# Mutations in a minibinder designed against a nucleoside 2-deoxyribosyltransferase

The target was a nucleoside 2-deoxyribosyltransferase from Microbacteriaceae.

Target sequence: MTDYFVAGSWRNRDAIADVVAVLDDVGASAYCFIRAKYPQGAAVLAAPGGADEVRLDDPGVQDLFEQDLEALRSARQFLLVLPAGAAAHVEAGIAYGLGKPCYAIGPVERSETLYRIFQNVFAETDELHRFLADAPNGGSR

Starting binder sequence: SFEEKLELREYLVERLRGIAEEDPAERPEVDALIDRLYATEDDPAAFDEALYDAQVSIYLYDYKV

The two are predicted to dock like this:
């Protein structure tokens, strides 16, 4: 059981690392793909014939999906680091559907009505840090 | 086999170079992965690890968007 599942884009990994550092500083545990260990399935997806020929029923895809889904189920709360792509937004939707408190941090480049799932959208890490320091158990006072 | 691993390396290098062409900001990290793939060729455990890390990186670039 972790306090947060942290989602985002690999290309935005520096911002994600800054967010994870804030969580570490306040003693909140986090699952984040930037420091996860991946099963052999990740290697299969990068093999010759990989991304262009990958099928959703590939056992490697299933392994990666199950790893992420189990980590998501095991987290108390969800945090999306923006800007993010489709996969991270699907994870946010799953987290909200599971009844988890959901948060986002970073610039909102396009307004979406479904962003209503987020209890807070923090502009930057100082705002998140203040929120965590002021709220003993996050946003559920 | 070792020959299959050399073929896999050349494929991964081509994929990694394509990522850096599409996204020049990623060039330094891509170049580091490529350098490792060649620098570790004579150390089987390190080479296997470099191959695996390159594959995981391609997965992250392609699917964690």
């Amino acid at each position: 059981m972790t306090d947060y599942f942290v989602a985002g884009s690999w290309r935005n990994r520096d911002a994600i690392a800054d967010v994870v550092a804030v969580l570490d500083d306040v003693g909140a545990s986090a699952y984040c793909f930037i420091r996860a260990k991946y099963p052999q399935g990740a290697a299969v997806l990068a093999a010759p014939g990989g991304a262009d020929e990958v099928r959703l029923d590939d056992p490697g895809v299933q392994d990666l999906f199950e790893q992420d889904l189990e980590a998501l189920r095991s987290a108390r709360q969800f945090l999306l680091v923006l800007p993010a792509g489709a996969a991270a937004h699907v994870e946010a939707g799953i987290a909200y559907g599971l009844g988890k408190p959901c948060y986002a941090i970073g610039p909102v480049e396009r307004s979406e009505t479904l962003y209503r799932i987020f209890q807070n959208v923090f502009a930057e890490t100082d705002e998140l840090h203040r929120f965590l320091a002021d709220a003993p158990n996050g946003g559920s006072r | 086999s070792f020959e299959e691993k050399l073929e896999l390396r050349e494929y991964l290098v081509e994929r990694l170079r394509g990522i850096a062409e599409e996204d020049p900001a990623e060039r330094p990290e891509v170049d580091a992965l490529i350098d490792r793939l060649y620098a570790t060729e004579d150390d089987p455990a390190a080479f296997d690890e470099a191959l695996y890390d390159a594959q995981v990186s391609i997965y992250l670039y392609d699917y964690k968007v």

All structures and binding effects described here were computed rather than measured and, however plausible, remain predictions.

## Y11M, Y52H and V65P

In the starting binder, Tyr11 contacted target Ala47 and Pro48, Tyr52 lay against target Tyr38 and hydrogen-bonded to its backbone, and Val65 shared a backbone hydrogen bond with target Gly85. Predicted binding was stronger after the three mutations, and this design became the baseline. His52 kept the Tyr38 interactions and added target Gln40, while Met11 and Pro65 only grazed the surface. Binder Arg15 and Tyr61 gained contacts, whereas Gln55 and Ile58 lost some, leaving the source of the improvement unclear.

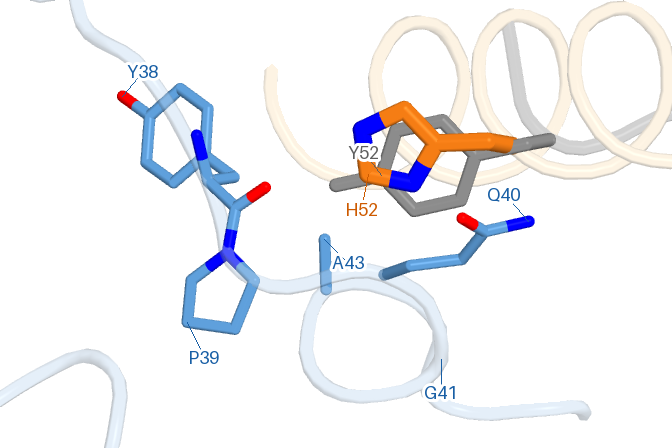
Y52H near target Tyr38 and Gln40, with the old side chain gray, the new one orange and target residues blue. Only one of the repeated predictions is pictured each time, with dashes for its possible hydrogen bonds; the text counts only contacts that most of the models share.

## S57Y and L60R

On the binder's third helix, Ser57 brushed target Trp10, and Leu60 rested against target Trp10 and Phe33. The predicted effect was positive, and both mutations entered the baseline. Tyr57 packed against Trp10, while Arg60 kept the leucine's contacts and hydrogen-bonded to the target backbone at Phe33, Ile34 and Ala36. Arginine probably suited this site because its aliphatic stem can cover aromatic rings while its tip donates hydrogen bonds to carbonyls, although the mutations were not separated.

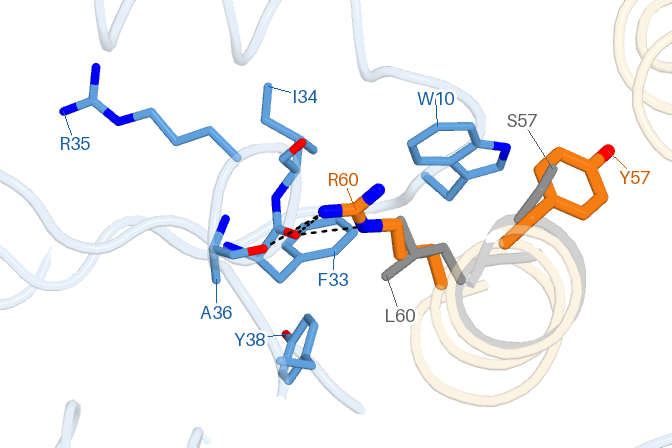
L60R and S57Y beside target Trp10, Phe33, Ile34 and Ala36.

## E26M and P65Q

Binder Glu26 formed a hydrogen bond with target Trp10 and a salt bridge with target Arg13; Pro65, in this comparison, bonded to the target backbone at Gly85. The calculation disfavored the pair, and the baseline stood. Met26 lay against target Arg11 and Arg13 without polar bonds, and Gln65 bonded instead to target Ala87 and Ala88. Losing an acid beside these arginines was a plausible cost.

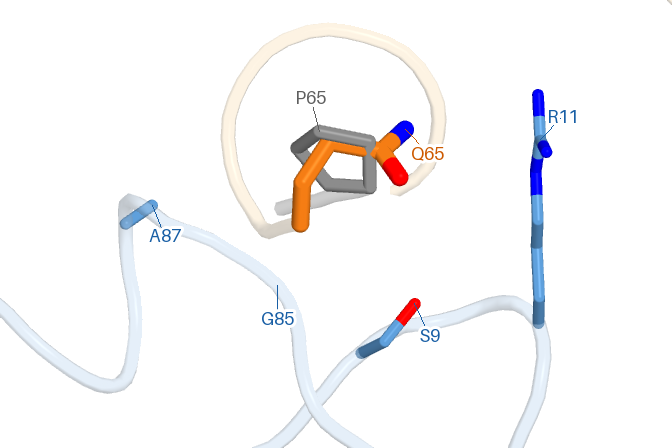
P65Q near target Gly85 and Ala87.

## E29L, Y59V and D62S

Binder Glu29 paired with target Arg13, Asp62 touched target Gly50, and Tyr59 contacted target Tyr38, Val44 and Leu64 while hydrogen-bonding to Asp68. This design was predicted to be strongly deleterious and was discarded. Leu29 lost the salt bridge, Ser62 made no lasting contact, and Val59 kept some nonpolar contacts but no bond to Asp68. Any of these losses could have contributed.

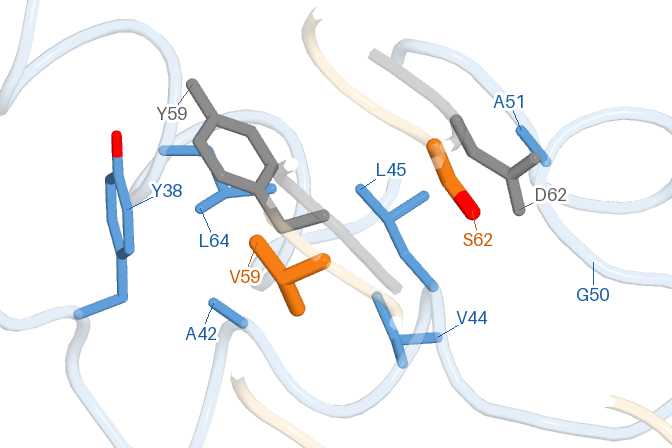
Y59V and D62S among target Tyr38, Val44, Gly50 and Leu64.

## D23S and Y63F

Binder Asp23 formed a salt bridge with target Arg11, and Tyr63 sat against target Val44, Ala51 and Val61. The mutations were predicted to be neutral and were not retained. Ser23 gave up the salt bridge, while Phe63 contacted target Leu45, Ala51 and Val54. Neither that bridge nor the tyrosine hydroxyl appeared essential.

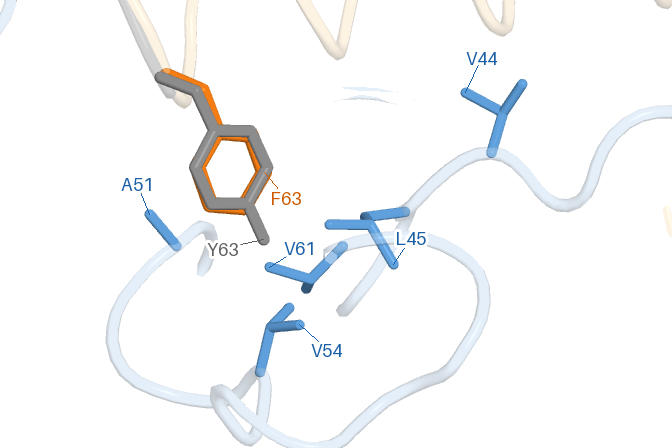
Y63F beside target Val44, Leu45, Ala51, Val54 and Val61.

## V56I, R60W and Y61K

Binder Val56 touched target Tyr38, Arg60 bonded to the target loop around Ile34, and Tyr61 contacted target Trp10 and Arg11. The predicted effect was strongly negative, and the baseline was kept. No reliable binding mode emerged. Tryptophan presumably could not reproduce arginine's hydrogen bonds, and lysine may have been repelled by Arg11.

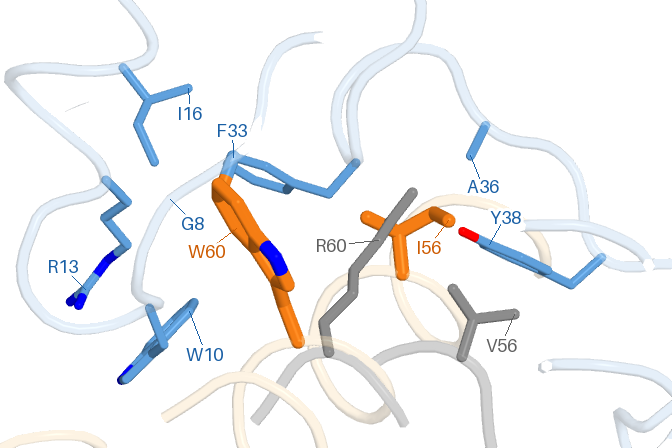
R60W and V56I near target Trp10, Phe33 and Tyr38.

## E29D and E49H

Binder Glu29 was paired with target Arg13, while Glu49 only skimmed target Gln40. Predicted binding was essentially unchanged, as was the baseline. The shorter Asp29 preserved the salt bridge and His49 remained peripheral, consistent with tolerance at both positions.

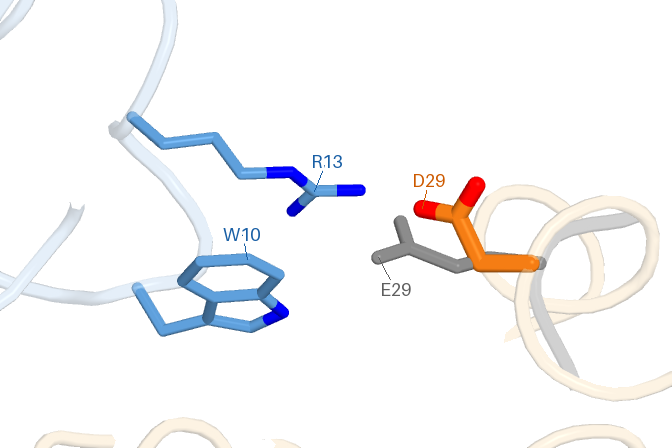
E29D beside target Trp10 and Arg13.

## R60Q and D62S

Binder Arg60 hydrogen-bonded to target Phe33, Ile34 and Ala36, and Asp62 lay against target Gly50. The calculation strongly disfavored this design, which was dropped. Of those bonds, Gln60 retained only the one to Phe33. Ser62 bonded to target Ala51, and the binder's first helix rearranged its contacts around target Pro48. Glutamine's shorter reach was a likely cause, though D62S had now appeared in two poorly rated designs.

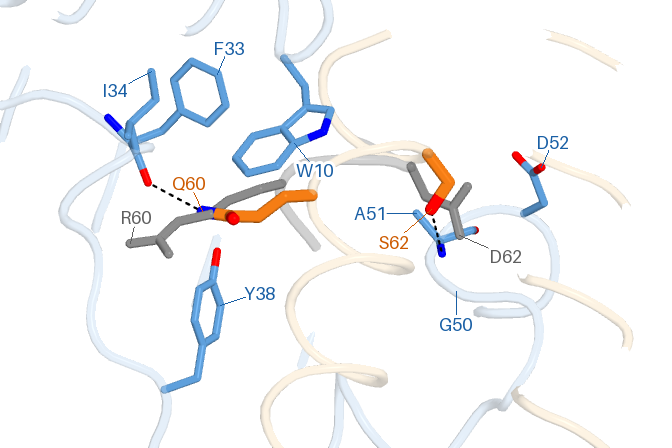
R60Q and D62S near target Phe33, Ile34, Gly50 and Ala51.

## E14Q, D48E and R60M

Binder Glu14 touched target Pro48, Asp48 grazed target Gln40, and Arg60 held the target loop around Ile34. Predicted binding was much weaker, so none was adopted. Gln14 kept its contact and Glu48 made no persistent one. Met60 still covered target Trp10 and Phe33 but formed no hydrogen bonds, suggesting that nonpolar contact could not replace arginine's polar tip.

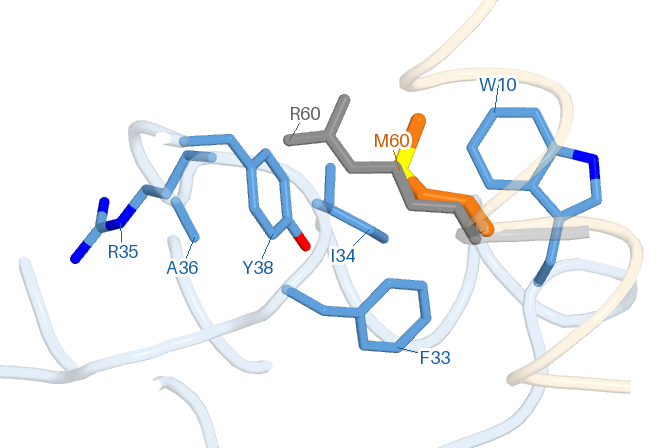
R60M beside target Trp10, Phe33, Ile34 and Ala36.

## E49N and R60K

Binder Glu49 lay at the fringe near target Gln40, and Arg60 bonded along the target backbone from Phe33 to Ala36. The pair was predicted to be harmful and was set aside. Asn49 stayed peripheral, while Lys60 kept the bonds to Phe33 and Ile34 but missed Ala36. The penalty was milder than in the glutamine and methionine designs, as might be expected if lysine partly mimicked arginine's branched guanidinium group.

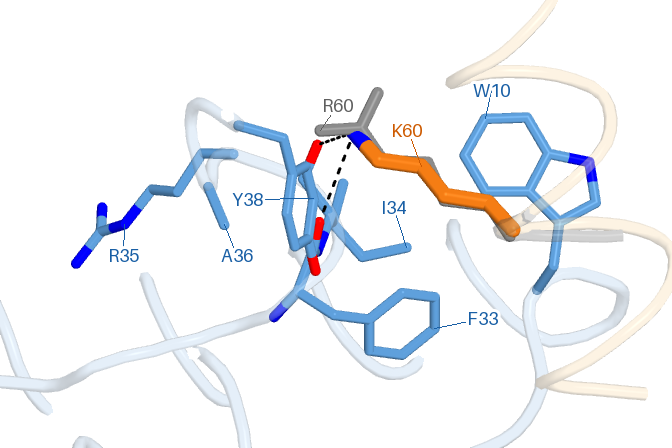
R60K near target Phe33, Ile34 and Ala36.

## E49I and Y59Q

Binder Glu49 made only glancing contact with target Gln40, whereas Tyr59 engaged target Tyr38, Val44, Leu64 and Asp68. The predicted effect was markedly negative, leaving the baseline in place. Ile49 made no stable contact, and Gln59 touched only target Leu45 and Leu64. Binder Tyr63 took over the bond to Asp68, so the missing ring at position 59 and disturbed first-helix contacts seemed likelier costs.

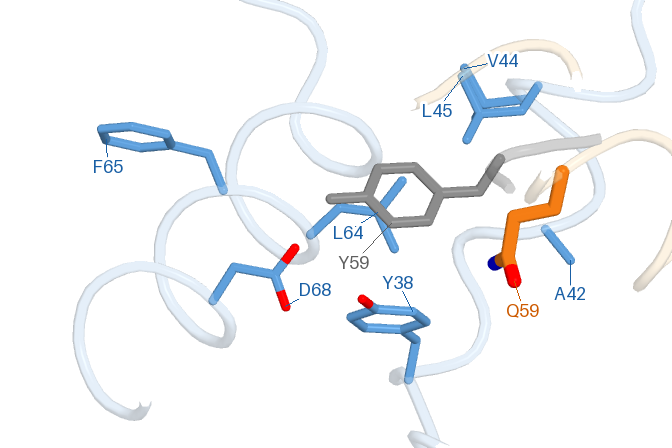
Y59Q among target Tyr38, Leu45, Leu64 and Asp68.

## D23E and Y63I

Binder Asp23 paired with target Arg11, and Tyr63 covered target Val44, Ala51 and Val61. These mutations were predicted to be deleterious and were not kept. Glu23 maintained the salt bridge, but Ile63 left the nonpolar patch and binder Tyr59 lost target Tyr38 and Val44. Given the tolerance of phenylalanine, position 63 appeared to need an aromatic ring rather than hydrophobicity alone.

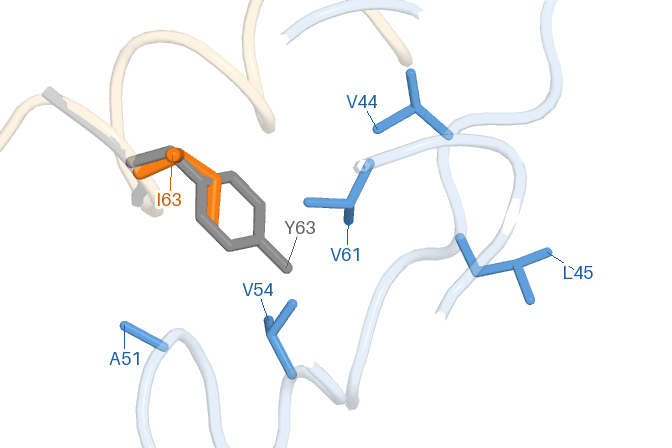
Y63I near target Val44, Ala51 and Val61.

## Q55H, Y59R and Y63E

Binder Gln55 touched target Ala43, while Tyr59 and Tyr63 covered the surface around target Val44, Val61 and Leu64. The combination was predicted to be very harmful and was abandoned. The binder could not be placed with confidence, plausibly because two charged side chains had replaced rings on a largely nonpolar patch.

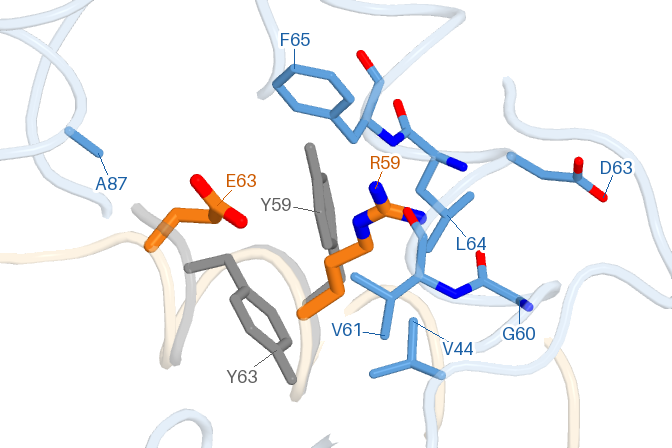
Y59R and Y63E, superimposed on the baseline pose, near target Val44, Val61 and Leu64.

## I19M and P24A

Neither Ile19, in the binder's first helix, nor Pro24, in its second, consistently touched the target. The calculation favored this design, and it became the baseline. Met19 and Ala24 also lay outside the interface, while binder Glu29 lost its salt bridge and Tyr59 lost target Val44. The contacts did not explain the gain; an effect on the binder's own fold was possible.

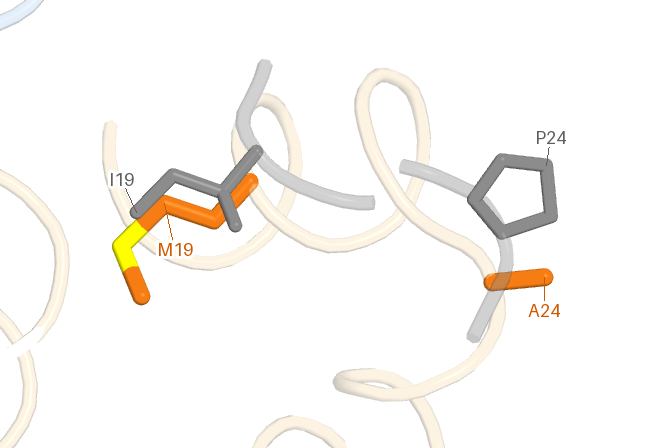
I19M and P24A, with no target residue close enough to be drawn.

## H52Y and Q55E

Binder His52 contacted target Tyr38 and Gln40, and Gln55 now touched target Val44 and hydrogen-bonded to the Ala42 backbone. Predicted binding was weaker, and the baseline was retained. Tyr52 kept the backbone bond to Tyr38 but lost the packing, while Glu55 shifted to target Ala43. Histidine may have fitted this loop better, but Q55E could equally have been responsible.

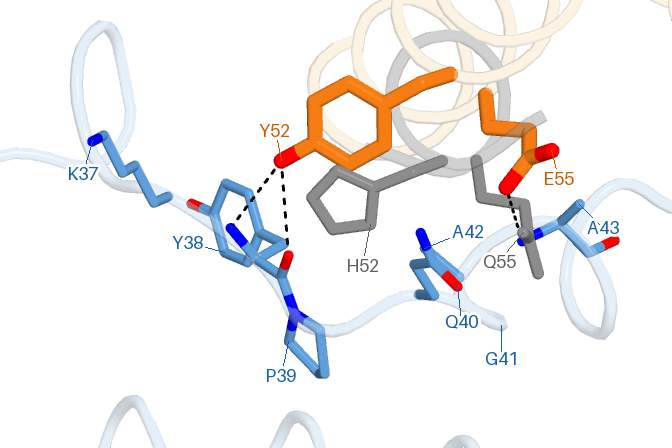
H52Y and Q55E along the target loop from Lys37 to Ala43.

## Q55I, R60Y and K64L

Binder Gln55 and Arg60 both hydrogen-bonded to the target backbone. Lys64 formed salt bridges with target Asp68 and Glu91, touched Phe33 and shared a backbone bond with Trp10. This design was strongly disfavored by the calculation and was not carried forward. It yielded no dependable complex, probably because several polar anchors were removed together.

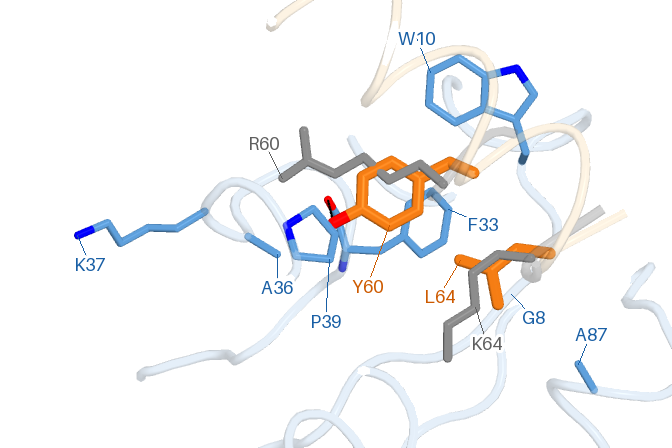
R60Y and K64L near target Trp10, Phe33 and Ala36.

## E14Y, Y57M and P65H

Binder Glu14 touched target Pro48, Tyr57 lay against target Trp10, and Pro65 grazed target Ser9 and Gly85. The mutations were predicted to be highly deleterious and were discarded. The binder shifted: Tyr14 moved to target Asp52, His65 bonded to target Arg11, and Met57 lost Trp10. The new contacts apparently did not offset the lost ones, which included those with target Gly50.

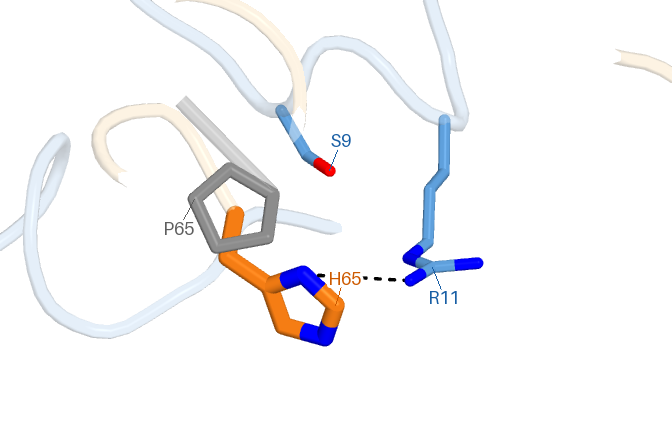
P65H beside target Ser9 and Arg11.

## Final design and target preferences

The best design carried Y11M, I19M, P24A, Y52H, S57Y, L60R and V65P. Its interface was modelled with confidence, and its predicted binding was much stronger than that of the starting binder.

Final binder sequence: SFEEKLELREMLVERLRGMAEEDAAERPEVDALIDRLYATEDDPAAFDEALHDAQVYIYRYDYKP

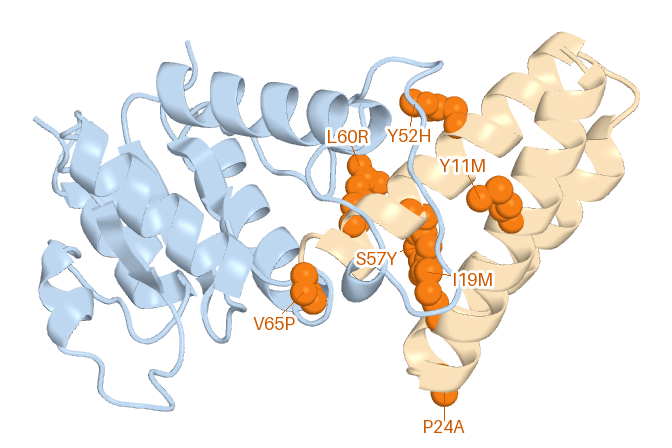
The final complex, with the target pale blue, the binder pale orange and side chains differing from the start shown as orange spheres.

The predictions favored an interface carried by the binder's third helix and tail, although no mutation was tested alone. The best-supported preference was arginine at position 60, covering target Trp10 and Phe33 while bonding to the adjacent backbone. Tyrosine was favored at 59, between target Tyr38, Leu64 and Asp68, and an aromatic ring at 63, against the nonpolar patch around target Ala51.

Less firmly, the calculations favored binder Tyr57 and Tyr61 at target Trp10, Lys64 at target Asp68 and Glu91, and Glu26 at target Arg13. Binder His52, Gln55 and Asp62, together with Glu14 and Arg15, held the target loop from Tyr38 to Gly50. Binder positions 23, 29 and 49 appeared more tolerant. The changes to avoid, on these predictions, were replacing Arg60, even with lysine, and exchanging the rings at 59 and 63 for aliphatic, amide or charged side chains.